Nanobody recognition of a Dermanyssoidea glutaredoxin domain-containing protein

This site on a glutaredoxin domain-containing protein from Dermanyssoidea posed a mixed chemical problem: nonpolar side chains, which favor burial, lay among charged residues and exposed backbone, which need water or polar partners. A nanobody against it was mutated in rounds, each starting from and compared with the best design so far, the incumbent. All structures and binding outcomes were predicted by a model, not measured.

Target sequence: MDKYLLSAAAVSVVSFYIAARFHKKNRVKMAARQVVNDLIAKNALVVFSKTTCPYCQMVYSILVSDIKAEARFVQLDKRKDGPLIQDVLQEMTGSRSVPKVFVRGSFIGTGDDTRALYENGKLVGILAKAGVKMAQESKL

Starting nanobody: QVQLQESGGGLVQAGGSLRLSCVASGRTISDDRMVWFRQAPGKERKFVAAIYGGNTDYAESVKGRFTISRDNAKNTVHLQMNSLKPEDTAVYYCHSQDIESLLDYWGKGTQVTVSS

Modelled complex:
Amino acid sequence: MDKYLLSAAAVSVVSFYIAARFHKKNRVKMAARQVVNDLIAKNALVVFSKTTCPYCQMVYSILVSDIKAEARFVQLDKRKDGPLIQDVLQEMTGSRSVPKVFVRGSFIGTGDDTRALYENGKLVGILAKAGVKMAQESKL
Amino acid sequence: QVQLQESGGGLVQAGGSLRLSCVASGRTISDDRMVWFRQAPGKERKFVAAIYGGNTDYAESVKGRFTISRDNAKNTVHLQMNSLKPEDTAVYYCHSQDIESLLDYWGKGTQVTVSS
């Protein structure tokens, strides 16, 4: 067995391994895209978030504490597929950053955008138009 | 009726430049989130650049080469594309999103072909 035959076999094995990893990476990426699409289609209000992110905590305070909206918070730092979901969000919105707020499947903004909509008095109307449940009860 | 019309596509050699325009009629787009997407043959439509308020965002593959801008007086959004590469070949779509109503609008697309 001369070294050229071993080198050719090693190159063939490396090429097969690279191709197999490429196909697996594509399947895993497609699964993450399906997860994102399902979440934003099945929930009127979805926030892609991380539990340690201050802007994510601010969005939670606005949407859940103040408005009392029914919101699906997806904590990417608590999911094995979190980094892949961030890759999908980058392709959809232009960045990997969190929070990302989706209303009725539409990306409406980041943490700063959500705060601006809330402070300008527009956010509640957007959520209501989208059919987001808000457990606000009349106090008087 | 709301319409978005893209223009400025065409055939260009690698390293060249193109300027796309998207003119809106039927609504004022000055407060919309305006996005350019592109779709290569056999591929999914992908984000290129966005402008909303005073902020812009770019796909990593186009940062430093592409610039999105808005001309509110002409109800138009532009995409300046410099240092074009064959992998930039795609149909480019203009997308307008009215954040308050959640309605969105799409242009019909303009072909950009970058030859090596």
């Amino acid at each position: 067995m001369d070294k050229y035959l071993l080198s050719a076999a090693a190159v063939s094995v490396v090429s097969f391994y690279i191709a197999a990893r490429f196909h697996k990476k594509n399947r895993v990426k497609m699964a993450a895209r399906q997860v994102v699409n399902d979440l934003i289609a099945k929930n009127a209000l979805v926030v892609f978030s991380k539990t340690t992110c201050p802007y994510c905590q601010m969005v939670y305070s606005i949407l859940v504490s103040d408005i009392k909206a029914e919101a699906r918070f997806v904590q990417l730092d608590k999911r094995k597929d979190g980094p892949l979901i961030q890759d999908v969000l980058q392709e959809m919105t232009g960045s990997r950053s969190v929070p990302k707020v989706f209303v009725r499947g539409s990306f409406i903004g980041t943490g700063d955008d959500t705060r601006a909509l809330y402070e300008n008095g527009k956010l509640v109307g957007i959520l209501a138009k989208a059919g987001v449940k808000m457990a606000q009860e009349s106090k008087l | 009726q709301v319409q978005l019309q893209e223009s400025g596509g065409g055939l260009v050699q690698a390293g060249g430049s193109l300027r796309l325009s998207c003119v809106a009629s039927g609504r004022t787009i000055s407060d919309d989130r305006m996005v350019w997407f592109r779709q290569a043959p056999g591929k999914e439509r992908k984000f290129v650049a966005a402008i909303y308020g005073g902020n812009t965002d770019y796909a990593e593959s186009v940062k430093g080469r592409f610039t999105i801008s808005r001309d509110n007086a002409k109800n138009t959004v532009h995409l300046q594309m410099n240092s074009l590469k064959p992998e930039d070949t795609a149909v480019y779509y203009c997308h307008s999103q009215d954040i308050e109503s959640l309605l969105d609008y799409w242009g019909k697309g303009t072909q950009v072909t970058v030859s090596s």

Numbering ran sequentially along each chain, not by an antibody scheme. Initially, the binder's CDR3 reached target F107, I108, L117, K122, I126 and A130. In its framework, F47 lay against target M92, T93 and G94, and E44 formed a salt bridge with target R33.

Round 1. Binder I99, in CDR3, rested on target I108 and L117. The mutation I99F ranked far lower, and the model could no longer place the nanobody reliably. The aromatic ring was probably a poor fit for the space.

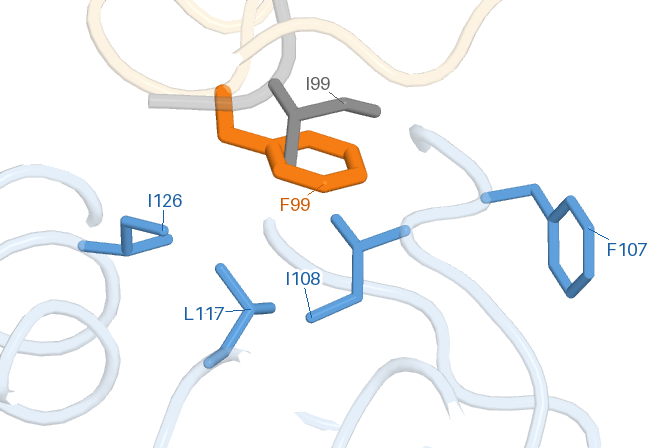
I99F near target F107, I108, L117 and I126, with the old side chain gray, the new one orange and target residues blue. These views use one predicted model apiece and draw its polar contacts as dashes; a bond that most other predictions lack is treated as absent in the text.

Round 2. Y52F removed the hydroxyl from a CDR2 tyrosine that grazed target D113. This was expected to hurt. No dependable binding arrangement emerged, suggesting that the hydroxyl mattered more than the marginal contact implied.

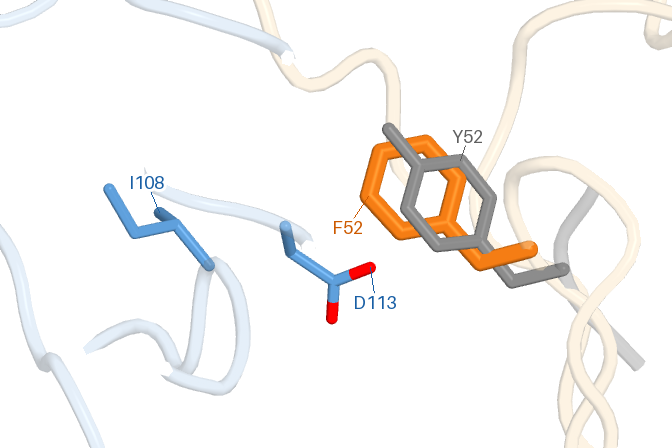
Y52F near target I108 and D113.

Round 3. L102V shortened a CDR3 side chain lying against target I126 and A130. The variant ranked higher and became the incumbent. Valine instead met target V103 and R104, and its backbone hydrogen-bonded to R104. That new bond may have outweighed the lost helix contacts.

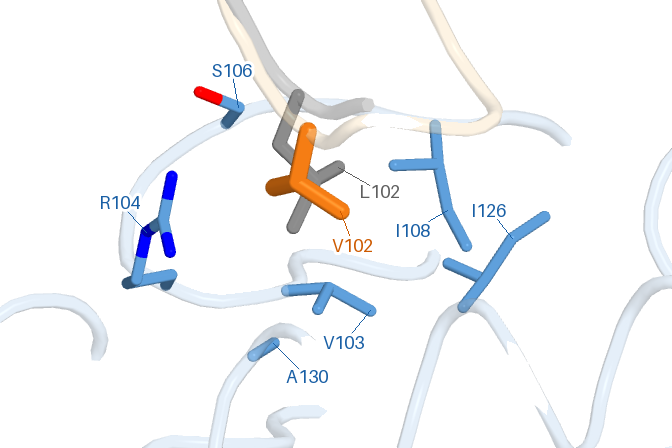
L102V among target V103, R104, S106, I108, I126 and A130.

Round 4. I99V trimmed one carbon from the binder isoleucine touching target I108 and L117. It was expected to hurt greatly. The complex became uncertain, and with both larger and smaller replacements disfavored, this spot seemed closely matched to isoleucine.

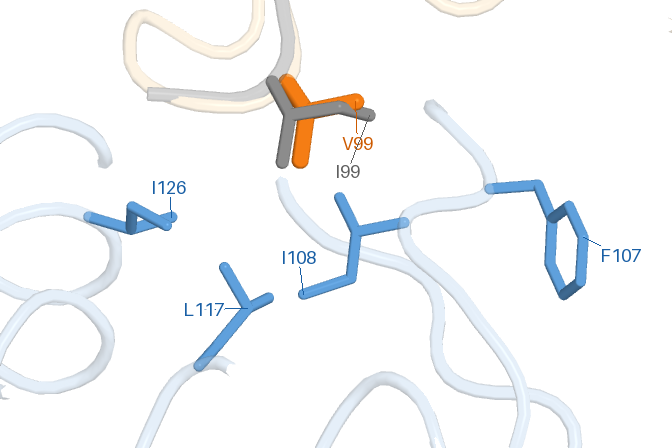
I99V near target F107, I108, L117 and I126.

Round 5. V102I added a carbon to the binder valine contacting target V103 and R104. Expected to help, it was carried forward. Isoleucine reached target I126, K129 and A130, perhaps because it combined valine's branching near the backbone with enough length to meet the helix.

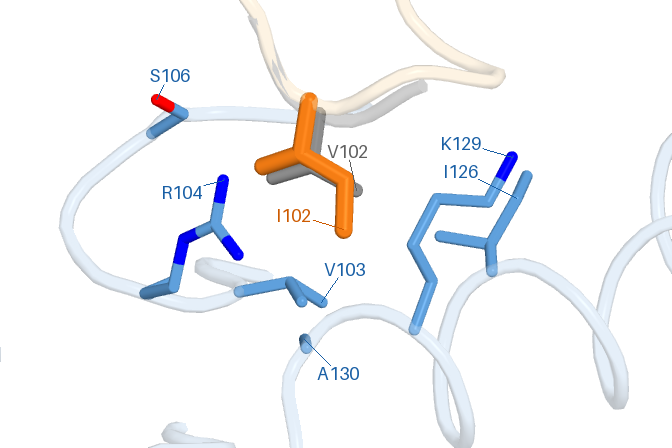
V102I among target V103, R104, S106, I126, K129 and A130.

Round 6. L103E put an acid in place of a CDR3 leucine with no persistent target contact. The design ranked lower. Glutamate found no partner either, while binder I102 exchanged target K129 for V103, hinting at an indirect effect on loop shape.

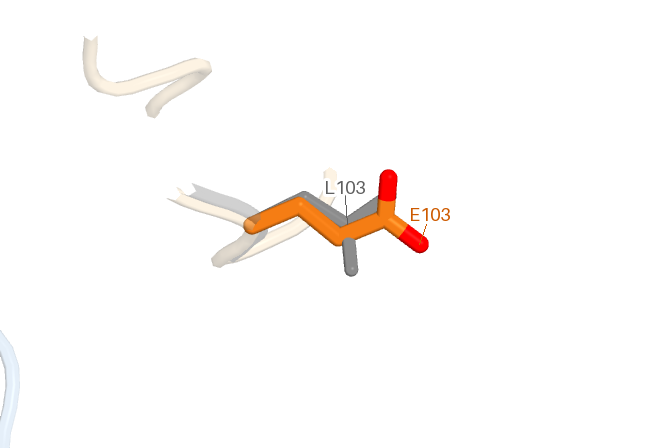
L103E, with no target residue near enough to be drawn.

Round 7. CDR3 residue E100 lay against target K122 and formed a salt bridge with it. With E100F, the nanobody ranked far lower and had no reliable placement. Losing the lysine's negative partner was a plausible cause, as was the added bulk.

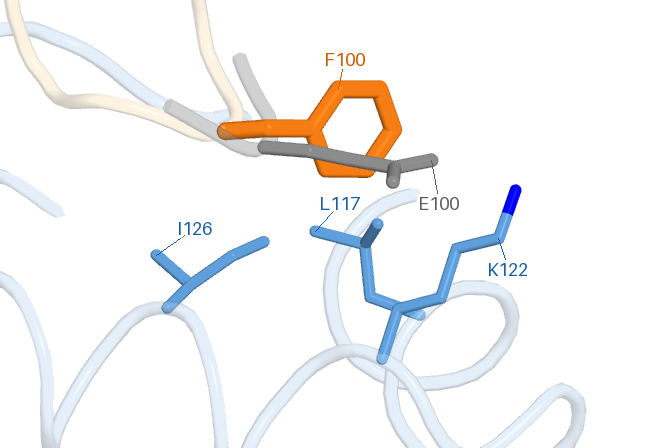
E100F near target L117, K122 and I126.

Round 8. S101G removed a CDR3 side chain that only brushed target K129. The mutation was expected to hurt badly. Glycine skimmed target R104 and K129, and binder I102 added a contact with target V103. These changes did not explain the loss, though glycine may have made the loop too flexible.

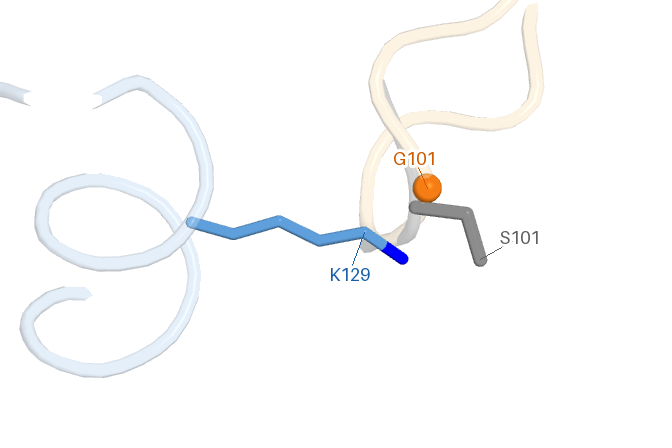
S101G beside target K129.

Round 9. E100D kept the charge of the binder residue paired with target K122 but shortened its side chain. It ranked far below the incumbent, with the binding geometry unresolved. Charge alone was apparently insufficient without glutamate's reach.

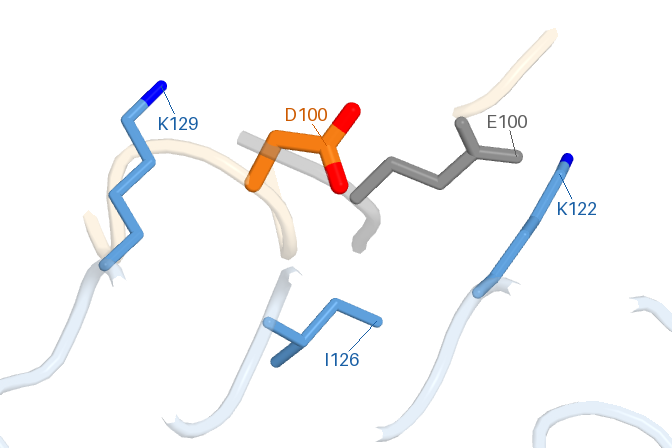
E100D near target K122, I126 and K129.

Round 10. The binder's R33, in CDR1, leaned on target F107, and R33I made it shorter and nonpolar. The result ranked much lower and yielded no trustworthy complex. Isoleucine probably could not reproduce the way a long, cationic side chain lay against the ring.

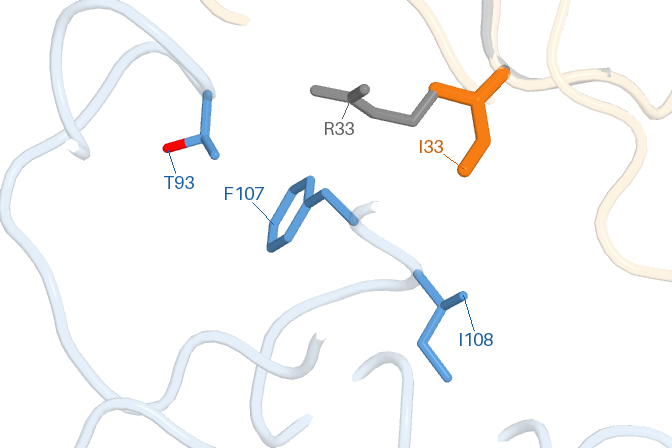
R33I laid onto the earlier design's pose, with target T93, F107 and I108.

Round 11. E100V replaced the binder glutamate bridging to target K122 with a small nonpolar residue. This was expected to hurt severely, and the nanobody's position became doubtful. Together, the replacements here suggested a need for both length and negative charge.

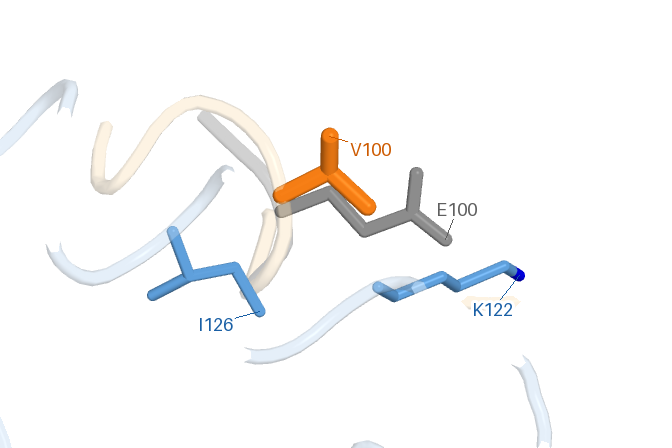
E100V near target K122 and I126.

Round 12. Y58F took the hydroxyl from a CDR2 tyrosine in glancing contact with target G94. The ranking was essentially unchanged, and the incumbent stayed. Phenylalanine touched G94 just as lightly, so this hydroxyl appeared dispensable.

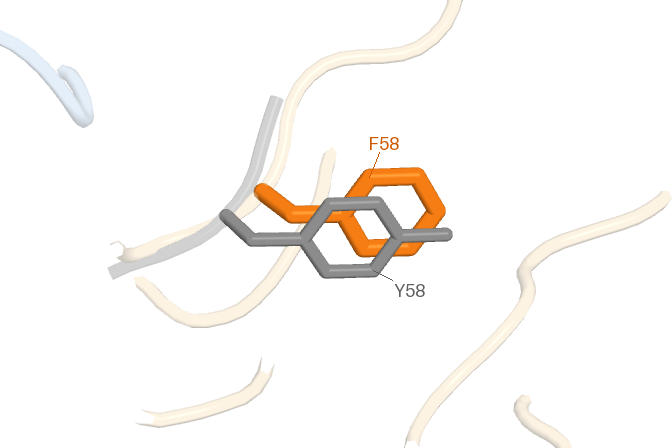
Y58F, with no target residue close enough to show.

Round 13. S101W placed a large ring where the binder's serine grazed target K129. It ranked lower. Tryptophan settled against K129, but binder I102 lost target K129 and A130 while gaining V103. The new contact seemed to come at its neighbor's expense.

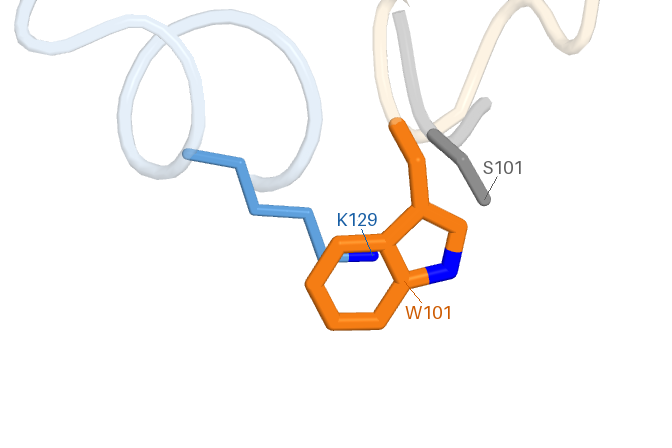
S101W beside target K129.

Round 14. I102D introduced an acid where the binder met target I126, K129 and A130. The variant ranked far lower, and no convincing arrangement was found. A carboxylate was probably costly to strip of water beside the nonpolar I126 and A130, despite the nearby lysine.

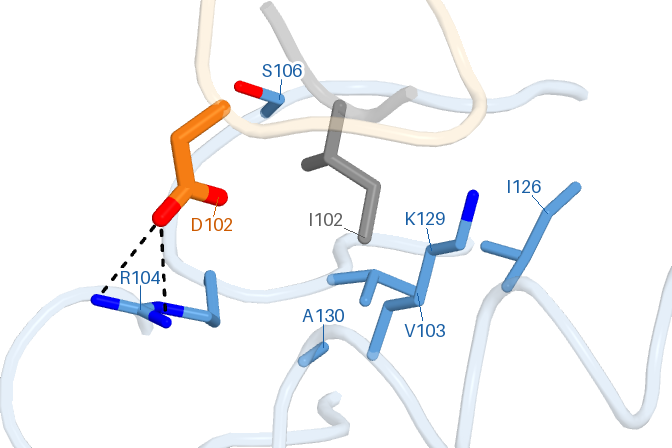
I102D among target V103, R104, S106, I126, K129 and A130.

Round 15. Y52K gave a positive charge to the CDR2 position lightly touching target D113. It was expected to hurt substantially. Lysine made no lasting contact, even with that acid, and binder I102 traded target K129 for V103. Since phenylalanine also fell short, both ring and hydroxyl may have contributed.

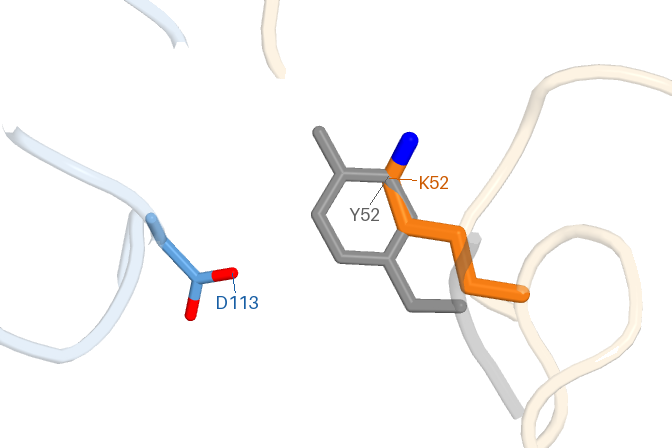
Y52K near target D113.

Round 16. D57L replaced a CDR2 aspartate that had no stable target contact. This design ranked far higher and became the incumbent. Leucine rested on target G94, while binder R33 gained hydrogen bonds to the backbone of target F107 and I108 and a salt bridge with D113. Removing the acid may have freed the arginine to engage the target, although this could not be separated from leucine's own packing.

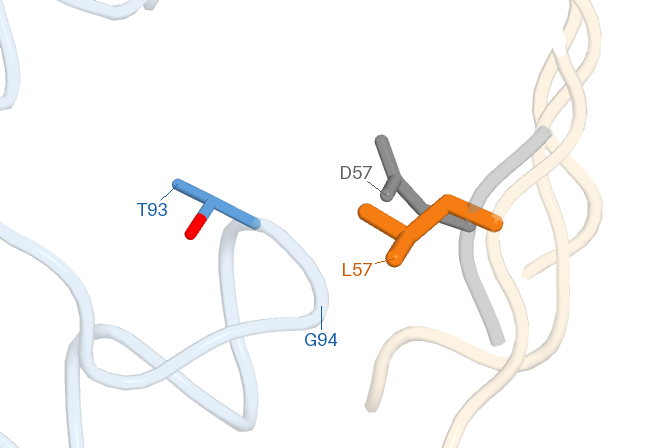
D57L near target T93 and G94.

Round 17. D104G removed the CDR3 side chain hydrogen-bonded to target S106. A much lower ranking followed. Glycine held no contact, and binder I102 lost its backbone bond to target R104 and its contact with K129, although binder I99 regained target L117. The aspartate probably helped anchor the loop.

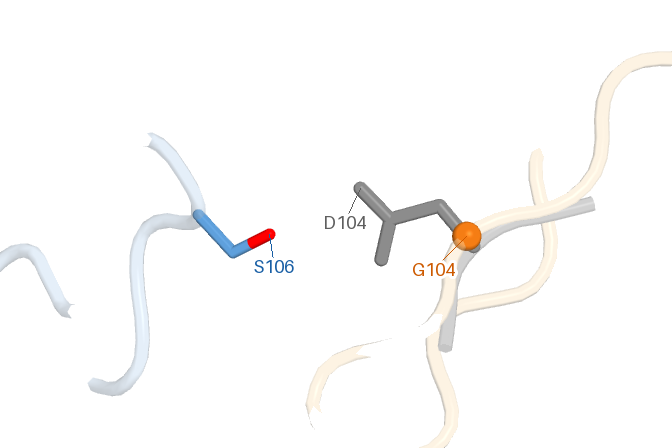
D104G beside target S106.

Round 18. I102L restored the binder's original leucine where isoleucine now touched target R104, I126, K129 and A130. It ranked about level with the incumbent, which was retained. Leucine gained target V103 but lost K129 and the backbone bond to R104, apparently an even trade. Isoleucine's earlier advantage may therefore have depended on the surrounding sequence.

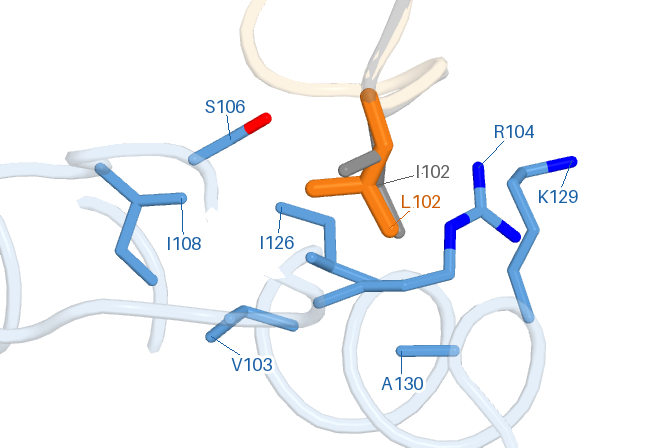
I102L among target V103, R104, S106, I108, I126, K129 and A130.

The best design carried D57L and L102I, the latter reached through valine. It ranked far higher than the starting nanobody, and its interface was predicted with confidence.

Final nanobody: QVQLQESGGGLVQAGGSLRLSCVASGRTISDDRMVWFRQAPGKERKFVAAIYGGNTLYAESVKGRFTISRDNAKNTVHLQMNSLKPEDTAVYYCHSQDIESILDYWGKGTQVTVSS

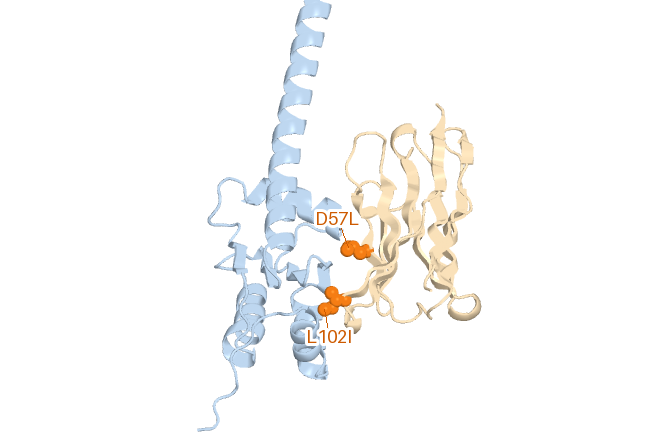
The final complex, with the target pale blue, the binder pale orange and side chains differing from the start as orange spheres.

The predictions favored a CDR3 combining close nonpolar fit with well-placed acids: isoleucine at 99 against target I108, isoleucine or leucine at 102 against I126 and A130, glutamate at 100 for K122, and aspartate at 104 for S106. Elsewhere they favored leucine at binder position 57 over target G94, and arginine at binder position 33 for target F107, I108 and D113. Binder Q97 and framework E44, K46 and F47 also made modelled contacts, but were never varied.

The predictions disfavored resizing binder I99, shortening or neutralizing E100, acids at 57, 102 or 103, glycine at 101 or 104, and tryptophan at 101. They also favored keeping binder Y52, S101 and L103, so scant contact with this target did not mean that a residue was free to change.